Side-chain edits in an antibody designed against citrate lyase acyl carrier protein

A lysine on a strand of the citrate lyase acyl carrier protein from Bacillota meets both chains of the starting antibody Fv, through a salt bridge, a hydrogen bond and packing against a tryptophan. The rest of the site spreads mainly across neighboring strands and loops.

Target sequence: MRVTRTAKAGTLESNDIFIMVSPSEAEGVTLELQSIVLAQFGRQIRETILRTVAARGVTQISILAQDRGALDYTIEARVETALDRALAEPGVIL

Starting design: VH: EVQLVQSGAEVKKPGSSVKVSCKASGGSFSFSFISWVRQAPGQGLEWMGVILPFVGRANYAQKFQGRVTITADESTSTAYMELSSLRSEDTAVYYCARMEFEFEALAYWGQGTLVTVSS VL: NFMLTQPHSVSESPGKTVTISCTRSSGSISSHWVQWYQQRPGSAPTTVIYEYDKRPSGVPDRFSGSIDSSSNSASLTISGLKTEDEADYYCQSIIQSNLYLVFGGGTKLTVL

The predicted pose of the binder on its target:
Amino acid sequence: MRVTRTAKAGTLESNDIFIMVSPSEAEGVTLELQSIVLAQFGRQIRETILRTVAARGVTQISILAQDRGALDYTIEARVETALDRALAEPGVIL
Amino acid sequence: EVQLVQSGAEVKKPGSSVKVSCKASGGSFSFSFISWVRQAPGQGLEWMGVILPFVGRANYAQKFQGRVTITADESTSTAYMELSSLRSEDTAVYYCARMEFEFEALAYWGQGTLVTVSS
Amino acid sequence: NFMLTQPHSVSESPGKTVTISCTRSSGSISSHWVQWYQQRPGSAPTTVIYEYDKRPSGVPDRFSGSIDSSSNSASLTISGLKTEDEADYYCQSIIQSNLYLVFGGGTKLTVL
């Protein structure tokens, strides 16, 4: 499954993560991650994002993530919301 | 309030280099994306490249690859653009601009720096 | 990669409505958001539309944006034209994977 439009979820506030998903021309998942805790938790944040994308069956996507200290359940929720918005039919607002 | 203040106008000879500075105030410099855009007299906007200060990574438009270097100094919240091997067609106003992550737009622009390349 | 094509110039009388097109050469206009910038002579550009159709605070509601999938284009519409609207207008989109910004060639709006 591939994403065909850009969508976003989350905020740049403390304890949140901003997620933007966009179409990719190439097969595979690309992830650009910035985080205030990148050195300590970057691997875990990447794994949570990528696991959530894979669970939705999405195999072709570009992801930009900017984390300000979100917990794993917040990361999952923001990724799922962004994907719901990117996979919604045109004219449907989530 | 985010502000971007650029260095002053420069007059350069062909074959030389120019380095323009862009000092940011307000907001988070490290997490910003700073683009450089130029505009030749009477012409449109031309994207040159972007720096991601937090990761220290720059991406360049293919036209400028090999001649442009974009850098950032987090301690002074300043981005730099250096263009080498200058030609007369490099005469332009050079802008720095900050990308707003939430909507992929250049929300904040510097005042511009005129670089004149003349023999 | 793709290009964004704008008309070179448009003109219209005060009080009327003008529409500036921005046509994407390859790929879908709906894949990545389109922004619009206004640039008055001697000034840096300012954002008038982002995310296809949203206005930043302080931009009058007579500025509006839209997209049309059938022509693969975005449009900036300015109603109730004022002489202060005379400027150059640029559309912009992005190739997110490497943060490449793509600008249209620009449109000079003359208010006669």

All structures and effects on binding here are computed estimates, not measurements. Numbering is sequential along each chain and follows no antibody scheme. Each mutant is made from, and compared with, the best design so far, called the reference.

Mutant 1. The edits are heavy-chain F31K and light-chain S31R. The phenylalanine lies against target Q34, S35, I36 and Q66, with a backbone hydrogen bond to Q66. The serine makes backbone hydrogen bonds with target T6 and touches P23. Together, the edits are predicted to weaken binding greatly. No reliable bound arrangement emerges, and neither edit can be singled out.

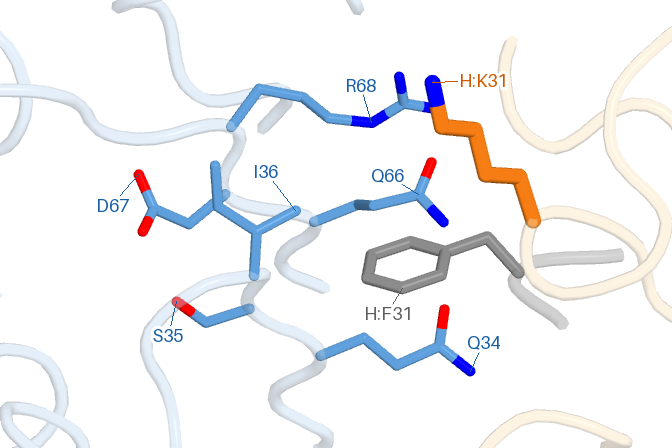
Heavy-chain F31K laid onto the reference pose near target Q34, S35, I36 and Q66, with the old side chain gray, the new one orange and target residues blue. Throughout, dashed lines are the polar contacts of just the one model drawn; some don't hold up in repeat predictions, and the text doesn't count them.

Mutant 2. Light-chain E51D shortens the glutamate that forms a salt bridge with target K8. Once it is made, the binder is expected to grip far more loosely than the reference. Its placement becomes uncertain. Since the charge is preserved, the likely problem is aspartate's shorter reach.

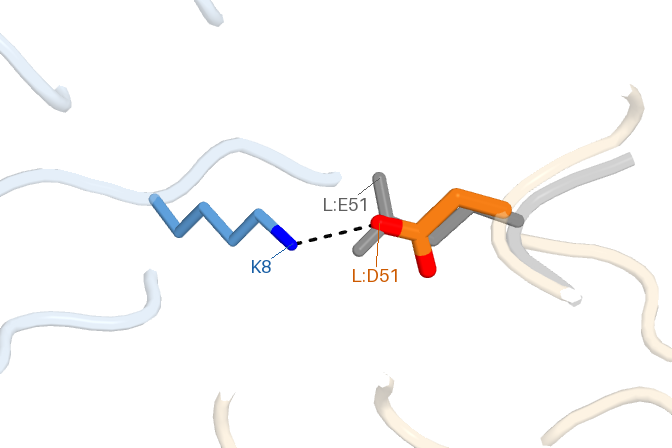
Light-chain E51D beside target K8.

Mutant 3. Heavy-chain F31H changes the ring resting on target Q34, S35, I36 and Q66. This mutant should, by prediction, bind much less tightly than the reference. No dependable complex is modelled, suggesting that a smaller, more polar ring covers this patch poorly.

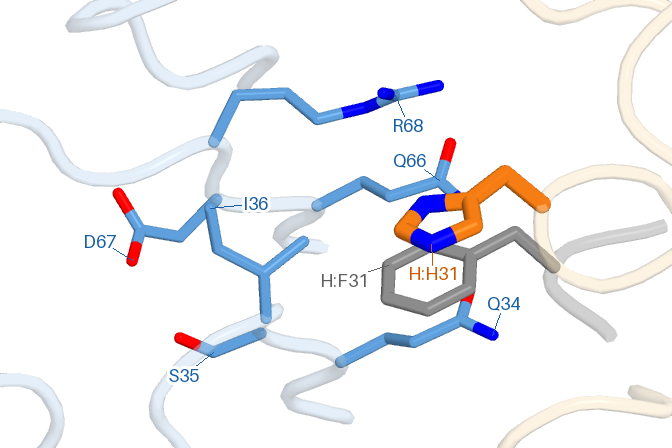
Heavy-chain F31H near target Q34, S35, I36 and Q66.

Mutant 4. Heavy-chain F31Y adds a hydroxyl to the same ring, while light-chain H32N replaces a residue that skims target T6, S22 and P23. Introducing both gives little shift in predicted binding, so neither is kept. The tyrosine retains packing with target Q34 and S35, and light-chain S31 gains a hydrogen bond to the backbone of target T4. A six-membered aromatic ring may preserve enough of the original fit.

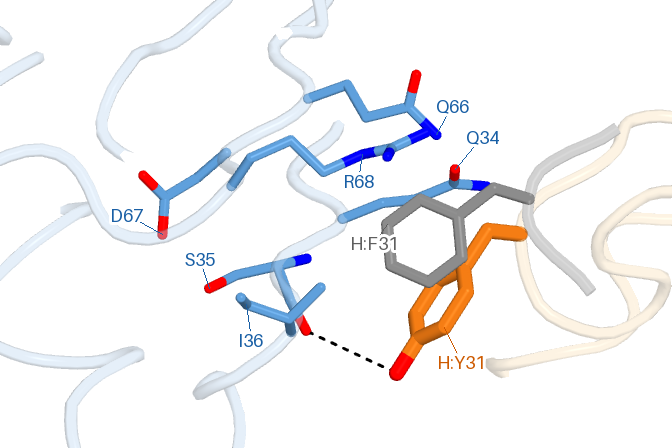
Heavy-chain F31Y near target Q34, S35, I36 and Q66.

Mutant 5. Heavy-chain L52Q replaces a leucine lying against target E32, and light-chain S30Y enlarges a residue grazing target T4 and R5. Relative to the reference, modelled binding is about unchanged, and the edits are set aside. Both new side chains make only marginal contact. Elsewhere, gains and losses may cancel: light-chain H32 acquires a hydrogen bond to target T6, for example, while light-chain Q96 loses one to target S22.

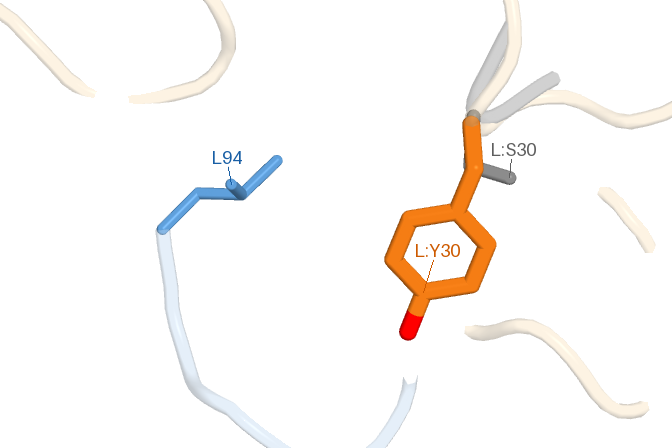
Light-chain S30Y with target L94.

Mutant 6. Light-chain S31R alone replaces the serine that bonds with target T6 and touches P23. This edit is expected to weaken the complex severely. With no trustworthy pose, contacts cannot explain why, but the arginine is evidently enough to cause a loss in this background.

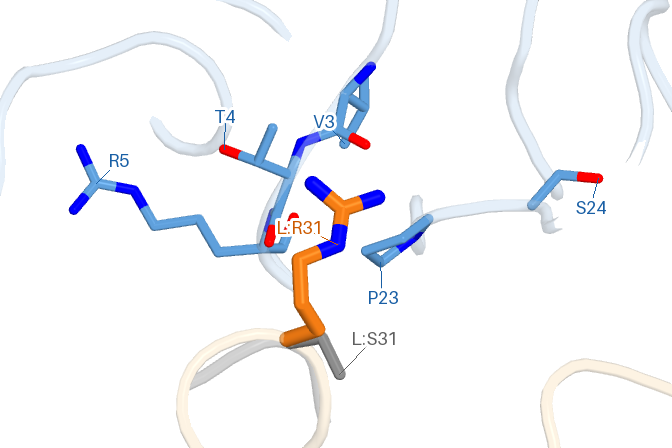
Light-chain S31R laid onto the reference pose near target T4, R5, P23 and S24.

Mutant 7. Heavy-chain F31Y, at the patch around target Q34, is paired with light-chain W33Q, which removes a framework tryptophan lying on target T6, K8 and M20. These edits sharply weaken predicted binding. No convincing complex remains. Because the tyrosine is tolerated in mutant 4, loss of the broad tryptophan ring is the likelier cause, although it is not tested alone.

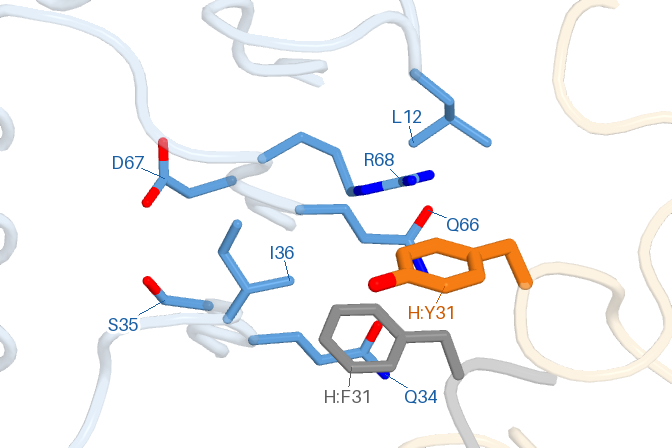
Heavy-chain F31Y near target L12, Q34, S35 and Q66.

Mutant 8. Heavy-chain F101V trims a ring that contacts target Q66, and light-chain S31R again replaces the serine beside target T6 and P23. With both made, the binder is predicted to grip about as tightly as the reference, which stays in place. The valine meets target L64, as does heavy-chain F33. The arginine keeps the serine's contacts and adds a salt bridge to target E25. Comparison with mutant 6 indicates that the valine offsets the arginine's cost, perhaps by letting the heavy chain seat better.

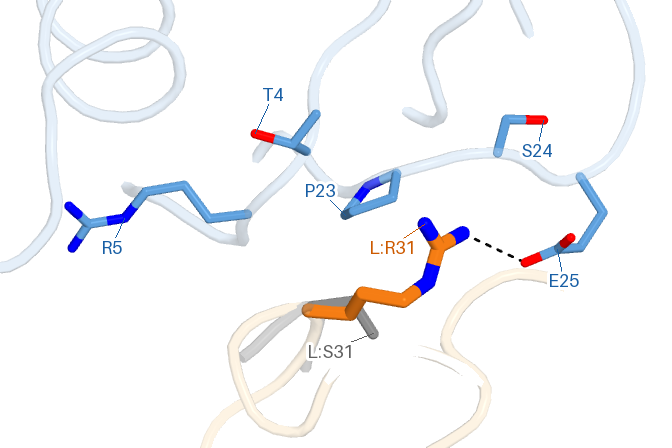
Light-chain S31R near target R5, P23, S24 and E25.

Mutant 9. Heavy-chain F33N replaces a ring that brushes target Q34, and light-chain E51Y removes the charged partner of target K8. The mutant is expected to bind far less tightly than the reference. Its pose is unresolved. Loss of the salt bridge would agree with mutant 2, though the heavy-chain edit may contribute.

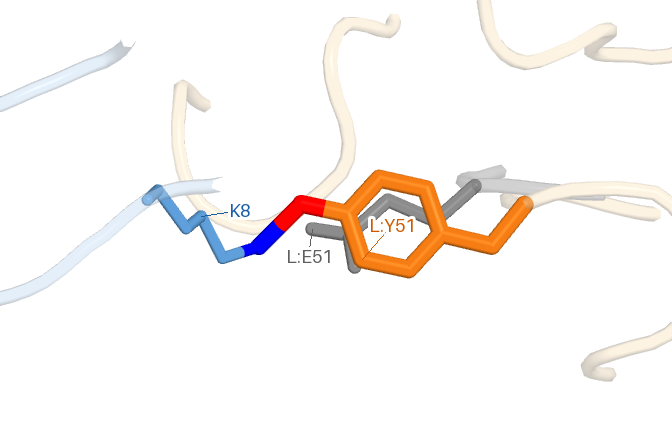
Light-chain E51Y beside target K8.

Mutant 10. Heavy-chain V55S changes a residue at the fringe of target E32, and heavy-chain F101V removes the ring on target Q66. Introducing them improves predicted binding, and this mutant becomes the reference. The serine stays peripheral, while heavy-chain V101 and F33 both settle against target L64. This nonpolar packing plausibly outweighs the contacts lost with target I36 and P23, but the individual effects of the edits are not separated.

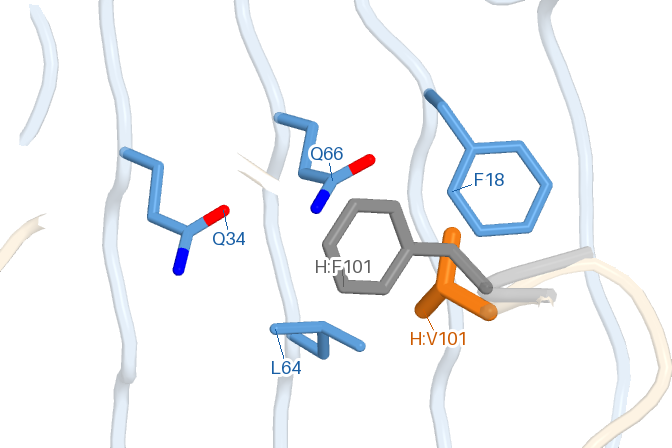
Heavy-chain F101V among target F18, Q34, L64 and Q66.

Mutant 11. Heavy-chain S28V alters a residue grazing target R68, and heavy-chain F31S removes the ring that now covers target Q34, S35, Q66 and R68. Against the reference, computed binding deteriorates steeply. The valine finds no lasting contact, and the new serine only brushes target L12. Lost aromatic packing is the probable cause, consistent with mutant 3.

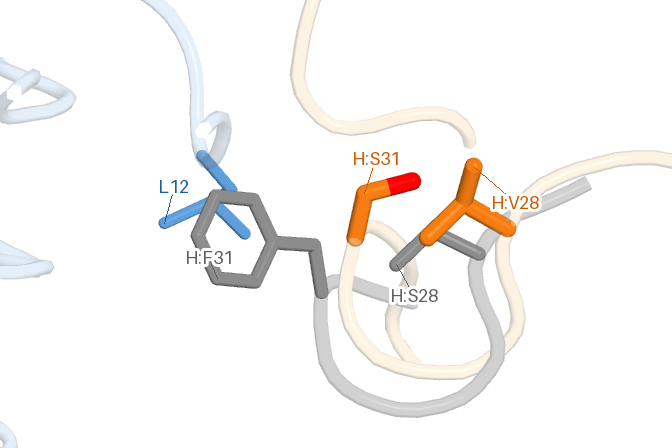
Heavy-chain F31S and S28V with target L12, the old binder laid onto the new pose.

Mutant 12. Heavy-chain L52H replaces the leucine resting on target E32. The edit is expected to make the complex much weaker. Yet the histidine forms hydrogen bonds to target E32 and Q34 and lies against Q34, while heavy-chain F54 loses its contact with that glutamine. The rigid polar ring may displace better packing or be costly to bury, problems that the flexible glutamine of mutant 5 could avoid.

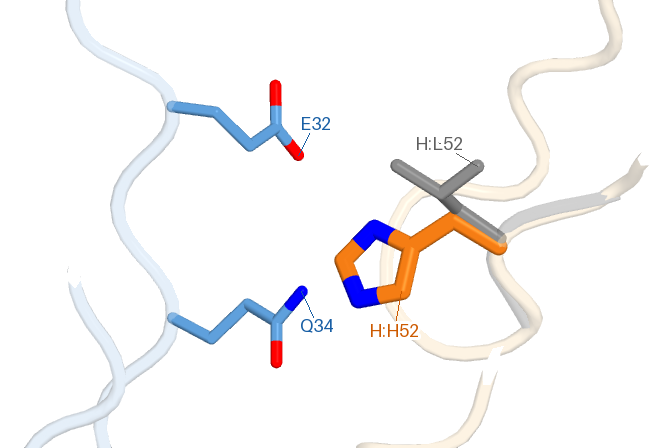
Heavy-chain L52H beside target E32 and Q34.

Mutant 13. Heavy-chain A58T and light-chain L99F change residues with no persistent target contact. The pair strengthens predicted binding and is carried forward in the new reference. The phenylalanine reaches target E32, whereas the threonine still makes no stable contact. Added packing by the larger side chain is a reasonable explanation, though an indirect contribution from the threonine remains possible.

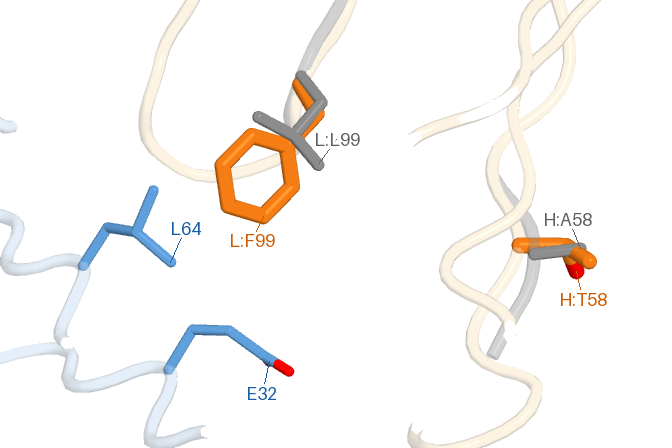
Light-chain L99F and heavy-chain A58T with target E32 and L64.

Mutant 14. Heavy-chain R57K changes the salt-bridge partner of target E32, and light-chain Q96P replaces a glutamine touching target S22. Once these are made, the modelled grip is looser than that of the reference. The lysine scarcely reaches target E32, while the proline still contacts target S22. The broken salt bridge may be responsible, or proline may constrain its loop unfavorably.

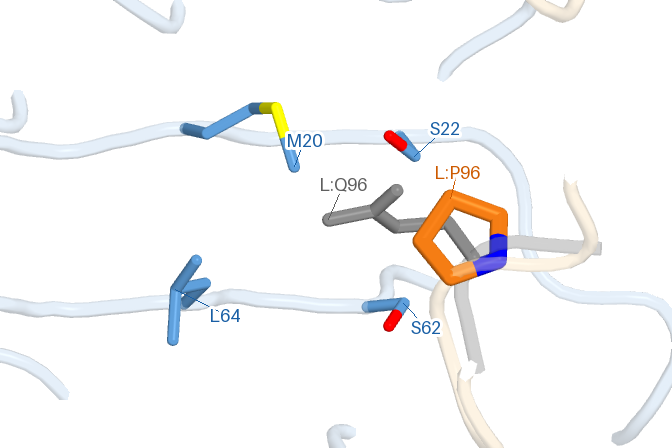
Light-chain Q96P near target M20, S22, S62 and L64.

Mutant 15. Heavy-chain F31R and L52K put positive charges in place of the ring on target Q34, S35, Q66 and R68 and the leucine on target E32. The mutant is predicted to bind far less tightly than the reference. It cannot be placed reliably on the target. Flexible charged side chains probably substitute poorly for nonpolar packing, and the arginine may also repel target R68.

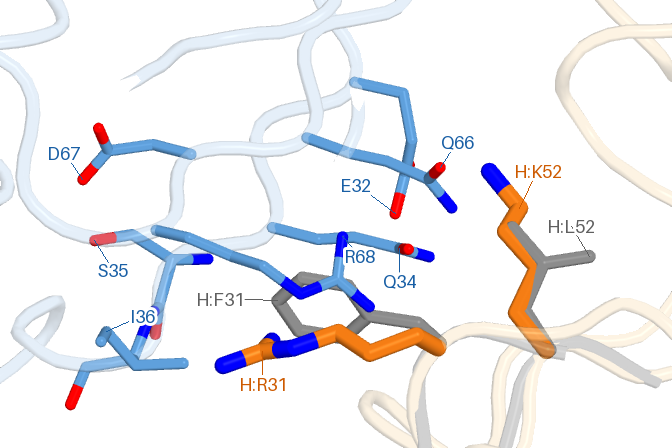
Heavy-chain F31R and L52K laid onto the reference pose near target E32, Q34, Q66 and R68.

Mutant 16. Light-chain I94F enlarges a residue that has no sustained contact with the target. Introducing it improves computed binding, making this the reference. The phenylalanine also stays off the target, but nearby light-chain Q96 now lies against target M20 and hydrogen-bonds to the backbones of M20 and S62. The ring probably acts indirectly, by shaping the loop that presents the glutamine.

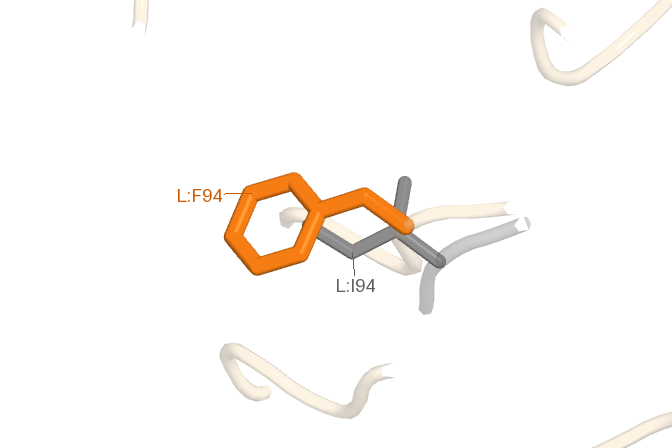
Light-chain I94F, with no target residue close enough to draw.

Mutant 17. Light-chain S30Q lengthens the serine that skims target T4 and R5. Relative to the reference, predicted binding remains about the same, and the edit is not kept. The glutamine touches those residues just as lightly, suggesting, with mutant 5, a tolerant position at the rim.

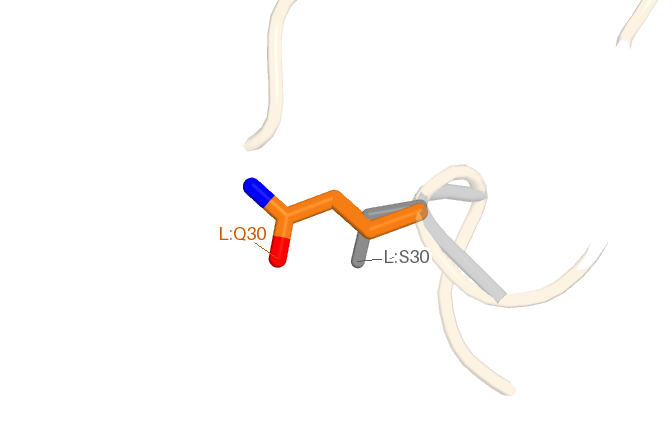
Light-chain S30Q, with no target residue close enough to draw.

The best design overall is mutant 16, whose predicted binding is far better than that of the start and whose interface is modelled with confidence. It carries heavy-chain V55S, A58T and F101V, and light-chain I94F and L99F.

Final design: VH: EVQLVQSGAEVKKPGSSVKVSCKASGGSFSFSFISWVRQAPGQGLEWMGVILPFSGRTNYAQKFQGRVTITADESTSTAYMELSSLRSEDTAVYYCARMEVEFEALAYWGQGTLVTVSS VL: NFMLTQPHSVSESPGKTVTISCTRSSGSISSHWVQWYQQRPGSAPTTVIYEYDKRPSGVPDRFSGSIDSSSNSASLTISGLKTEDEADYYCQSFIQSNFYLVFGGGTKLTVL

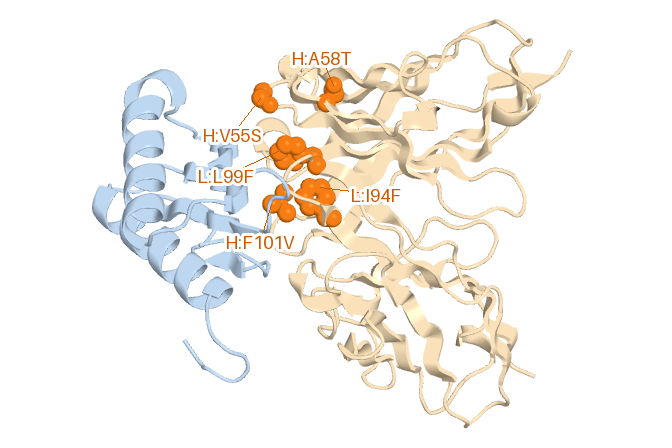
The whole final complex, with the target pale blue, the binder pale orange and side chains that differ from the start as orange spheres.

Around target K8, the predictions favor a full-length glutamate at light-chain 51 and a broad tryptophan at light-chain 33, with light-chain S31 holding target T6 through backbone bonds. Across target Q34, S35 and Q66, they favor phenylalanine at heavy-chain 31, with tyrosine a possible substitute. Target E32 is best served by an arginine salt bridge from heavy-chain 57, flanked by nonpolar heavy-chain L52 and light-chain F99. Target L64 suits a compact valine at heavy-chain 101 alongside heavy-chain F33. Light-chain Q96 supplies hydrogen bonds to target M20 and S62, apparently supported by an aromatic residue at light-chain 94.

The predictions disfavor small, charged or histidine side chains at heavy-chain 31, histidine at heavy-chain 52, and shortened salt-bridge partners. They also disfavor arginine at light-chain 31 while heavy-chain 101 remains phenylalanine. On this surface, they favor new hydrogen bonds when the surrounding packing is preserved.